Q: What chemical problem does this site pose for a binder?

A: The target is a Nudix hydrolase domain-containing protein from the Terrabacteria group, possibly a single domain of it. The site spans helix, strand and loop, and mixes hydrophobic side chains with histidines, aspartates and an arginine. A binder has to cover the greasy parts while accommodating the charges beside them. Structures and outcomes here all come from computation, not measurement.

Q: These are the sequences.

Target: MKLLQEIKNYQPCNQQEACDRARMLDYMAHHPDYLSRENQTAHFSASIWTINKARTKTLMVYHNIYDSWSWIGGHADGIEDLRAVALRELQEETGVRHAVLVRPDIFSLEILTVDGHIKNGNYVSSHLHMNVTYLAEADENEALLVNENENQAVQWWSFEDALKVPKEPWFVTWIYKKLIEKVLVDKVQAQK

Starting minibinder, 63 residues: SKEKEKERVRLINEIQKSYVLIVFLYDLVDNSDDDGDDDEINRKEIKEEISFMIKNIKKLKAL

Predicted complex (target, then binder):
């Protein structure tokens, strides 16, 4: 299914998602470069909320640049299949090879502001990520590998601790709490 | 001091993020064929972000 149609079909769970979905659709209609970092204002990214089989923990990375625990994701870089992007980023950042998407649909969407930073010696200005998040399940006992080019550590955190360890309160309040609540609702339905 | 320098960097970053969001939202408003609920929401958020930016500029000036 094409990305545009996936976003059109997505049912927002709150006002943040309703506003951001509408903004993504409007932006895509007028900016054909929405998958490329050549659009220095805004471009798509994909994230993957990765949970253990018991649905009590999530996998996070400690980013070198952001100096914080965060979820896993990366740039689309011209790839429309954002599920494939999300799974690739999971493997590249954590070494997890056997993750399974809980379902093929977008689990969450959000427009994120990104700080200006230095990457590979070059300044990258502040910009926006039009982000879609997928939900994946992985074995918490699978070996983890740190991609030291980007991260200092990879670790499973309980949902409680995942709300405490990040240094970016906005992500905790508006993103991670949403993701955890949605997983817990999904867990009740799936475990019956 | 090192604390003042860290606060200056934080404020400058917040101002830059506000700018990017304002530009993005104006693009959506300017490309809209009609004043609808989406435009009203975007215009409201632009106003709030401008106010936030002004507040941070004042804090930066006071350091």
């Amino acid at each position: 299914m094409k990305l545009l149609q996936e976003i059109k079909n997505y049912q927002p769970c709150n006002q943040q998602e309703a506003c951001d979905r509408a903004r993504m659709l409007d932006y895509m209609a007028h900016h054909p470069d929405y998958l490329s970092r050549e659009n220095q204002t805004a471009h798509f990214s994909a994230s993957i909320w990765t949970i253990n089989k018991a649905r009590t923990k999530t996998l996070m990375v400690y980013h070198n640049i952001y100096d914080s625990w965060s979820w896993i994701g990366g740039h689309a870089d011209g790839i429309e299949d954002l599920r494939a992007v999300a799974l690739r980023e999971l493997q590249e950042e954590t070494g997890v090879r056997h993750a399974v998407l809980v379902r093929p649909d977008i689990f969450s969407l959000e427009i994120l502001t990104v700080d200006g930073h230095i990457k590979n010696g070059n300044y990258v200005s502040s910009h926006l990520h039009m982000n879609v998040t997928y939900l994946a399940e992985a074995d918490e006992n699978e070996a983890l590998l740190v991609n030291e080019n980007e991260n200092q550590a990879v670790q499973w955190w309980s949902f409680e601790d995942a709300l405490k360890v990040p240094k970016e309160p906005w992500f905790v309040t508006w993103i991670y709490k949403k993701l955890i609540e949605k997983v817990l609702v999904d867990k009740v339905q799936a475990q019956k | 001091s090192k604390e003042k320098e860290k606060e200056r960097v934080r404020l400058i970053n917040e101002i830059q993020k506000s700018y990017v969001l304002i530009v993005f939202l104006y693009d959506l408003v300017d490309n809209s064929d009609d004043d609808g609920d989406d435009d009203e929401i975007n215009r409201k958020e632009i106003k709030e972000e401008i106010s936030f930016m002004i507040k941070n500029i004042k804090k930066l000036k006071a350091l």

How do they meet?

A: On the binder's first helix, Phe24 rests against the target's Arg23, Tyr27, Ala42, Ile111 and Leu128, with Val20 and Leu28 making contacts on either side. From the second helix, Asn42 and Glu45 reach target Arg23. Each round edits the working design, meaning the best binder so far.

Q: What comes of alanine in place of Ser32, with glutamate in place of Ile41?

A: Predicted affinity holds level. Binder position 32, in a loop, has no lasting contact either way, and Glu41 lies against target Cys19 as isoleucine does. The binder's Asp38 also comes near the like-charged target Asp26. Neither edit is kept.

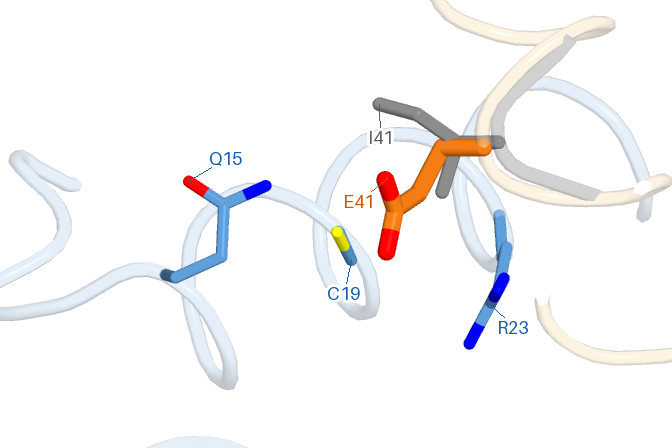
Glutamate in place of Ile41 near target Gln15, Cys19 and Arg23, with the old side chain gray, the new one orange and target residues blue. These views use one predicted model apiece and draw its polar contacts as dashes; the text follows the consensus of the predictions, so the two can differ.

Q: And tyrosine in place of Leu21, again with alanine in place of Ser32?

A: The calculation has no real preference. On the first helix, Leu21 only grazes target Leu128, whereas tyrosine packs against it and hydrogen-bonds to target Arg23. Ala32 stays out of contact, and binder Asp38 again approaches target Asp26, which may offset any gain. The working design stays.

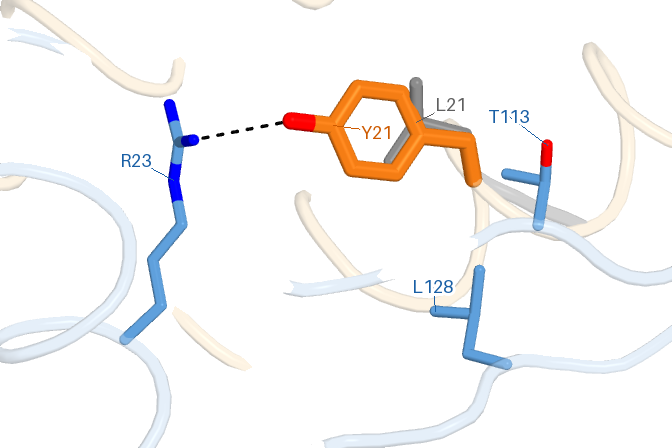
Tyrosine in place of Leu21, with target Arg23, Thr113 and Leu128.

Q: What about histidine in place of Asn31?

A: The modelled interface is about as good as before. Both residues lean on target His30 from the end of the first helix. Histidine adds a backbone hydrogen bond there, to no evident benefit, and is not adopted.

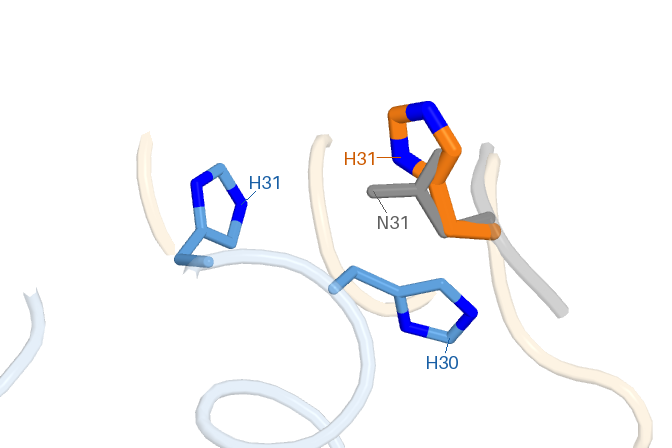
Histidine in place of Asn31, with target His30 and His31.

Q: How does tryptophan in place of Phe24 fare, together with valine in place of Ile41?

A: The pair is strongly disfavored by the calculation. No reliable binding arrangement emerges, so there are no new contacts to read. Tryptophan may be too large for the space that phenylalanine fills between the target's helix and strands, but the valine's share cannot be separated out.

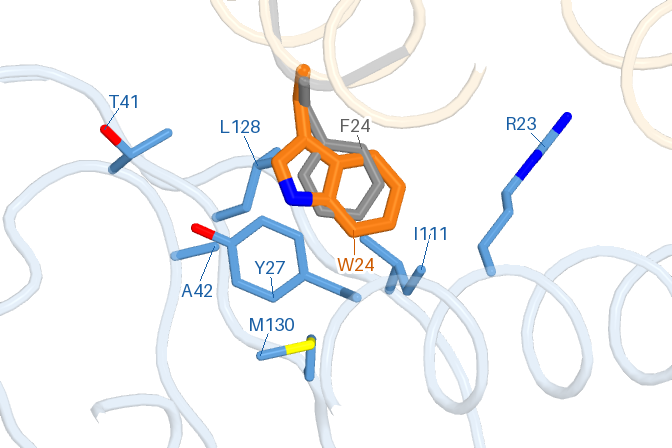
Tryptophan in place of Phe24, with target residues including Arg23, Tyr27, Ile111 and Leu128.

Q: What about valine in place of Phe24 and alanine in place of Leu28?

A: Predicted affinity falls. The binder docks differently, with Val24 against target Lys177. Ala28 has no stable partner, whereas leucine meets target Arg23, Asp26 and Tyr27. Shrinking both side chains probably leaves too little hydrophobic surface to hold the original placement.

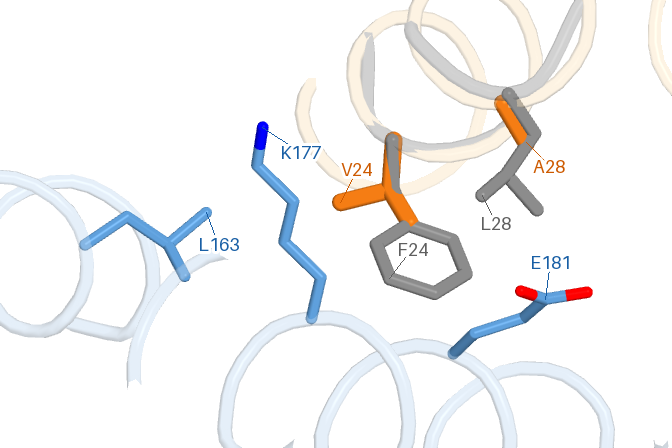
Valine in place of Phe24 and alanine in place of Leu28, with the old binder laid onto the new pose near target Leu163, Lys177 and Glu181.

Q: And methionine in place of Phe24, alone?

A: This is predicted to weaken binding severely, and the model cannot place the binder with confidence. Methionine is hydrophobic and of similar size, but flexible and without a ring. The target's pocket therefore seems to need phenylalanine's flat, rigid shape, and Phe24 stays.

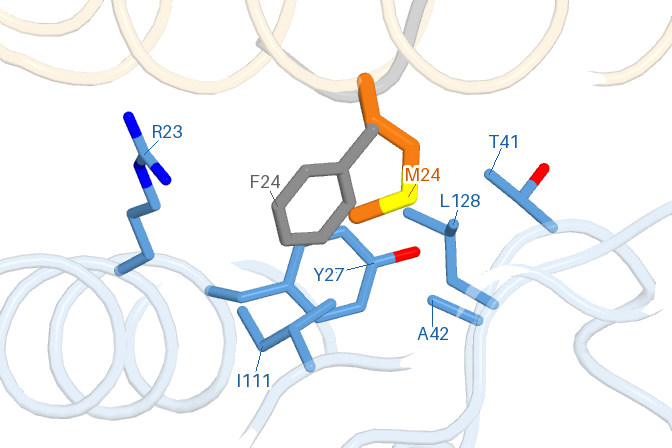
Methionine in place of Phe24, laid onto the earlier design's pose, with target residues including Arg23, Tyr27, Ile111 and Leu128.

Q: What does asparagine in place of Ile41 do?

A: Predicted affinity hardly moves. Isoleucine's packing on target Cys19 gives way to a light brush with Cys19 and Arg23. Taken with the glutamate result, this suggests that the contact contributes little. Ile41 remains.

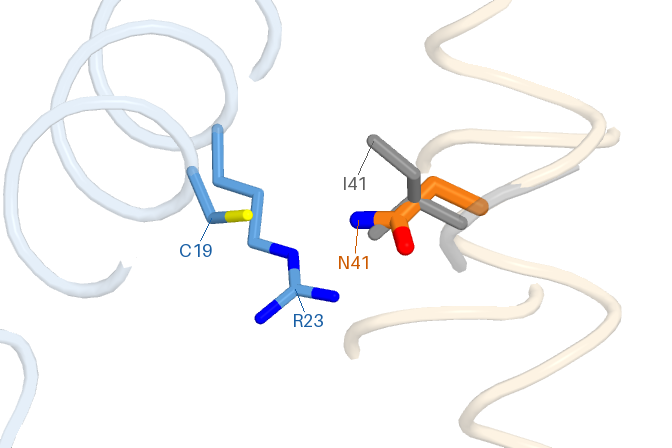
Asparagine in place of Ile41, with target Cys19 and Arg23.

Q: And proline in place of Glu45?

A: The calculation is indifferent. The salt bridge to target Arg23 disappears and proline scarcely reaches that residue, but binder Ile41 gains a backbone hydrogen bond to it. That may compensate, or the bridge may be worth little. Proline often disrupts helices, yet no net cost shows. Glu45 is retained.

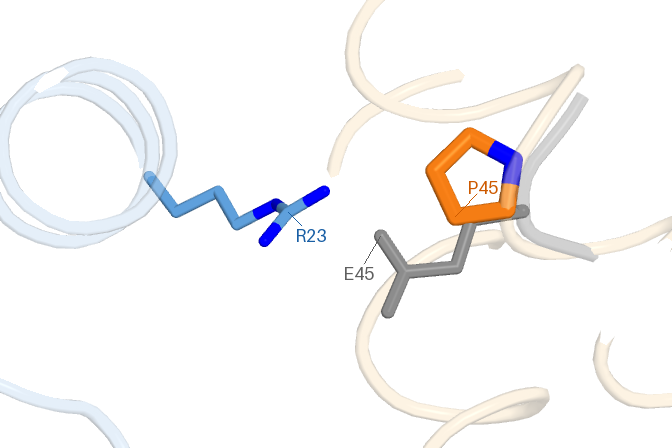
Proline in place of Glu45, with target Arg23.

Q: What follows from threonine in place of Lys17?

A: The modelled interface neither improves nor deteriorates. From the first helix, lysine lies along target Thr113 and Asp115 and forms a salt bridge with the latter. Threonine keeps the Thr113 contact and hydrogen-bonds to target Asp115 and Ser126, apparently an even trade. Lys17 stays.

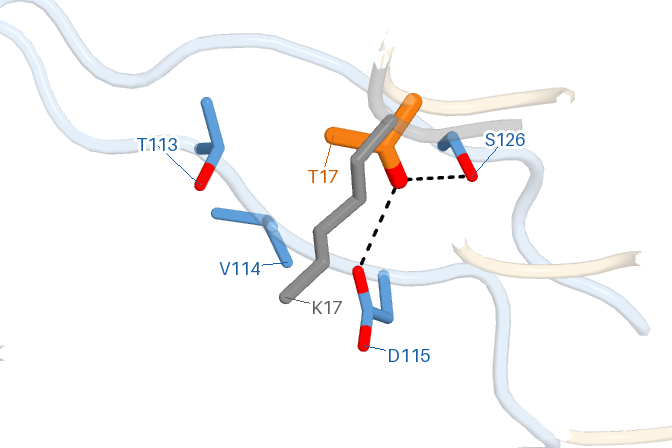
Threonine in place of Lys17, with target Thr113, Val114, Asp115 and Ser126.

Q: What about isoleucine in place of Asp38?

A: This edit is predicted to strengthen binding. Aspartate, on the second helix, makes only a glancing contact with target Ala22, while isoleucine settles against both Cys19 and Ala22. A hydrocarbon side chain plausibly suits these small nonpolar residues, and it removes a negative charge near target Asp26. Ile38 enters the working design.

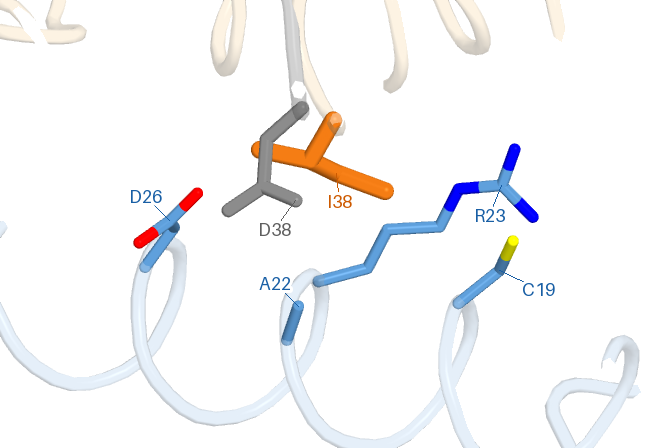
Isoleucine in place of Asp38, with target Cys19, Ala22, Arg23 and Asp26.

Q: How does tyrosine in place of Leu21 fare with leucine in place of Glu49?

A: Predicted affinity rises, and both edits are carried forward. Tyrosine again turns a faint touch on target Leu128 into packing and hydrogen-bonds to target Arg23. Binder position 49 has no persistent contact before or after, though leucine could favor the helix or help by reducing negative charge. Tyr21 brings no gain in its earlier pairing, so neither edit can take the credit alone.

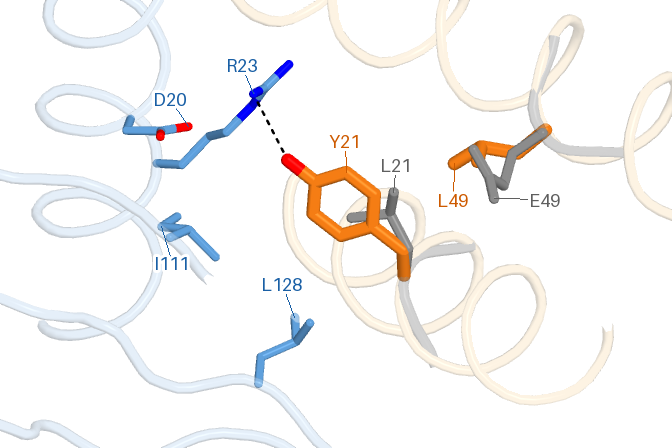
Tyrosine in place of Leu21 and leucine in place of Glu49, with target Asp20, Arg23, Ile111 and Leu128.

Q: And tyrosine in place of Leu28?

A: The modelled interface deteriorates sharply. The ring keeps target Arg23 and Asp26 but trades Tyr27 for Ala22. Binder Phe24 now also touches target Met130, and binder Asp27 comes close to target Asp26, an acid facing an acid. The larger residue seems to nudge the first helix out of its fit, so Leu28 stays.

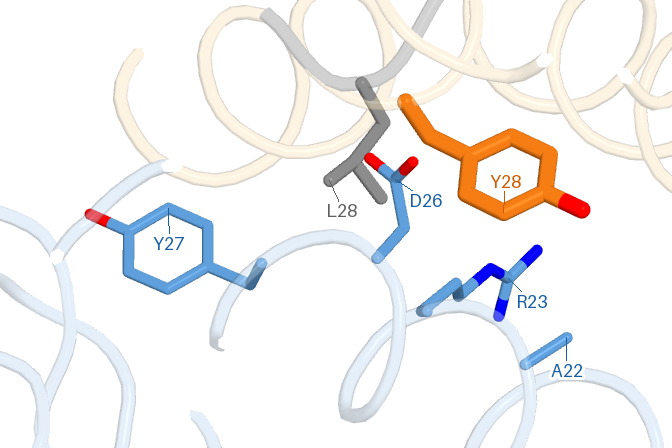
Tyrosine in place of Leu28, with target Ala22, Arg23, Asp26 and Tyr27.

Q: What about tryptophan in place of Ile38?

A: Predicted affinity drops steeply. Tryptophan keeps target Cys19 and Ala22 and adds Ala18, so the contacts alone do not explain the loss. Its bulk may prevent the second helix from seating closely.

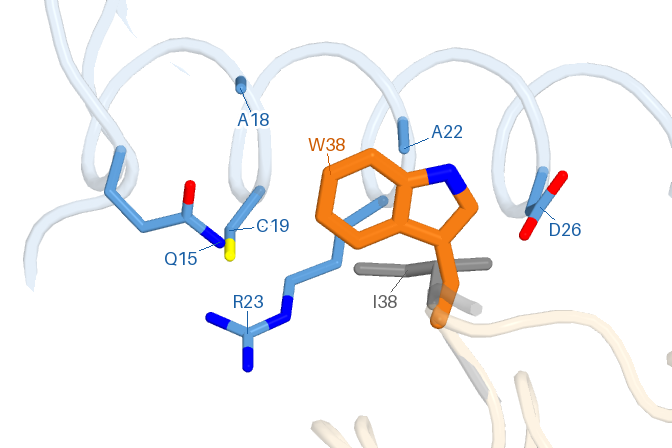
Tryptophan in place of Ile38, with target residues including Ala18, Cys19 and Ala22.

Q: And tyrosine in place of Ile38, with glutamine in place of Glu45?

A: The calculation disfavors the combination. Tyrosine covers target Ala18, Cys19 and Ala22, the salt bridge to target Arg23 becomes a hydrogen bond, and binder Lys17 picks up target Val114. Since proline is tolerated at 45 and tryptophan is costly at 38, the ring is the likelier cause, though it is not isolated. Ile38 and Glu45 remain.

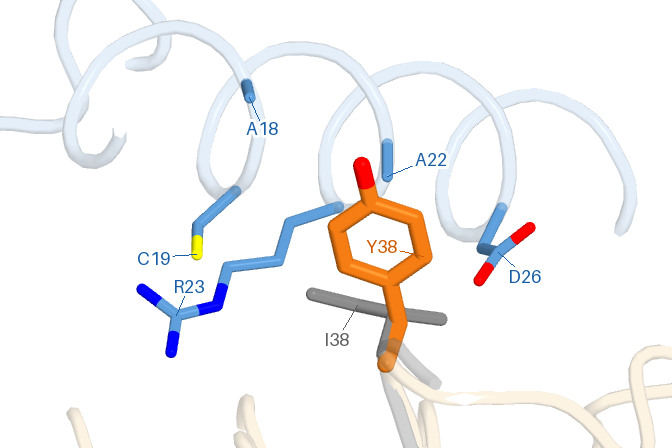
Tyrosine in place of Ile38, with target residues including Ala18, Cys19 and Ala22.

Q: What happens with arginine in place of Tyr21?

A: Predicted affinity is essentially unchanged. Tyrosine's hydrogen bond and packing go, the new positive charge sits near target Arg23, and binder Val20 loses target Leu128. Binder Asn13 gains a hydrogen bond to target Asp115, which may partly compensate. Tyr21 is kept, but its contacts look dispensable.

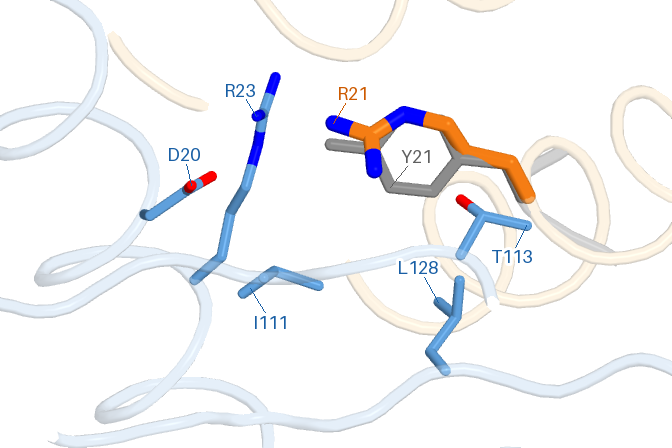
Arginine in place of Tyr21, with target residues including Asp20, Arg23 and Leu128.

Q: What about methionine in place of Tyr21 and aspartate in place of Asn31?

A: Together they are predicted to weaken binding. Methionine still meets target Leu128 but cannot supply tyrosine's hydrogen bond to Arg23. Aspartate hydrogen-bonds to target His30, where asparagine packs. Arginine at 21 loses the same bond without penalty, so the extra acid on an already acidic binder is a suspect, though an unproven one. Both edits are dropped.

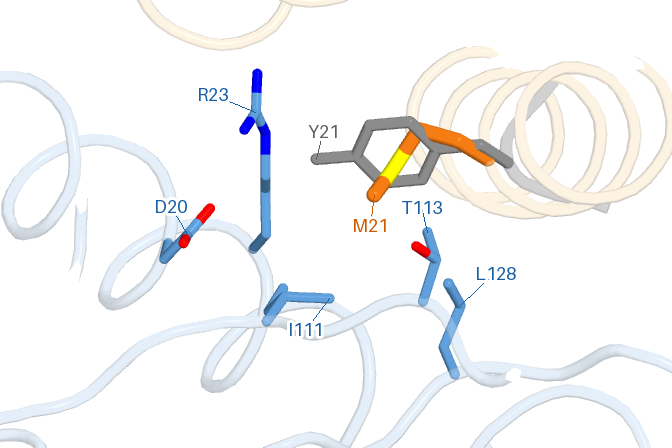
Methionine in place of Tyr21, with target residues including Arg23, Ile111 and Leu128.

Q: And aspartate in place of Asn42?

A: The modelled interface deteriorates, even though the hydrogen bond to target Arg23 becomes a salt bridge. Binder Glu45 already pairs with that arginine, so a second carboxylate may add more repulsion and desolvation cost than attraction. Asn42 stays.

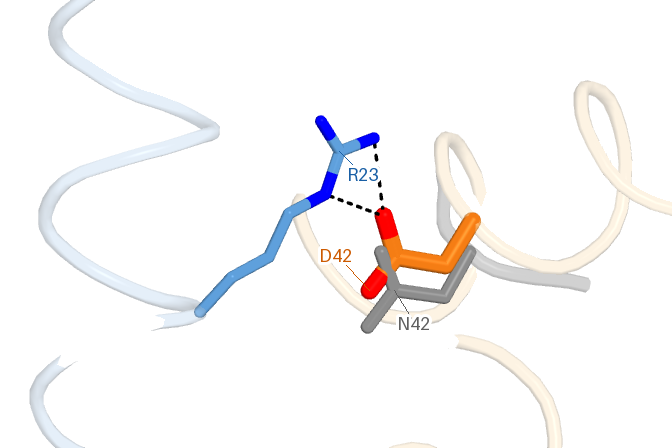
Aspartate in place of Asn42, with target Arg23.

Q: Which design comes out best?

A: The one carrying Tyr21, Ile38 and Leu49. The calculation favors it by a wide margin over the start, and its interface is predicted with confidence.

Final sequence: SKEKEKERVRLINEIQKSYVYIVFLYDLVDNSDDDGDIDEINRKEIKELISFMIKNIKKLKAL

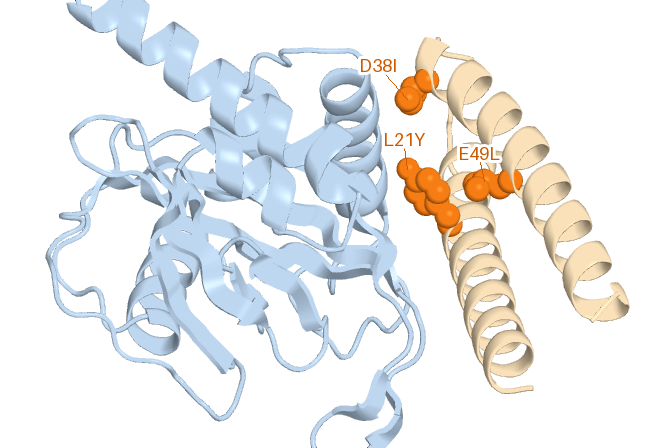
The whole final complex, with the target pale blue, the binder pale orange and side chains that differ from the start as orange spheres.

Q: What does this target want from a binder?

A: The predictions favor phenylalanine at binder position 24, in the pocket around target Tyr27, Ile111 and Leu128, flanked by Val20 and a leucine at 28. They favor a compact hydrophobic residue such as isoleucine at 38, against target Cys19 and Ala22, and neutral asparagine at 42 beside target Arg23. Tyr21 and Leu49 help as a pair, while positions 17, 21, 31, 41 and 45 each tolerate at least one quite different side chain.

The calculations argue against replacing Phe24, putting large rings at 28 or 38, or adding an acid at 42. An extra contact or salt bridge does not by itself raise predicted affinity, and side chains that fit the available space appear to matter more.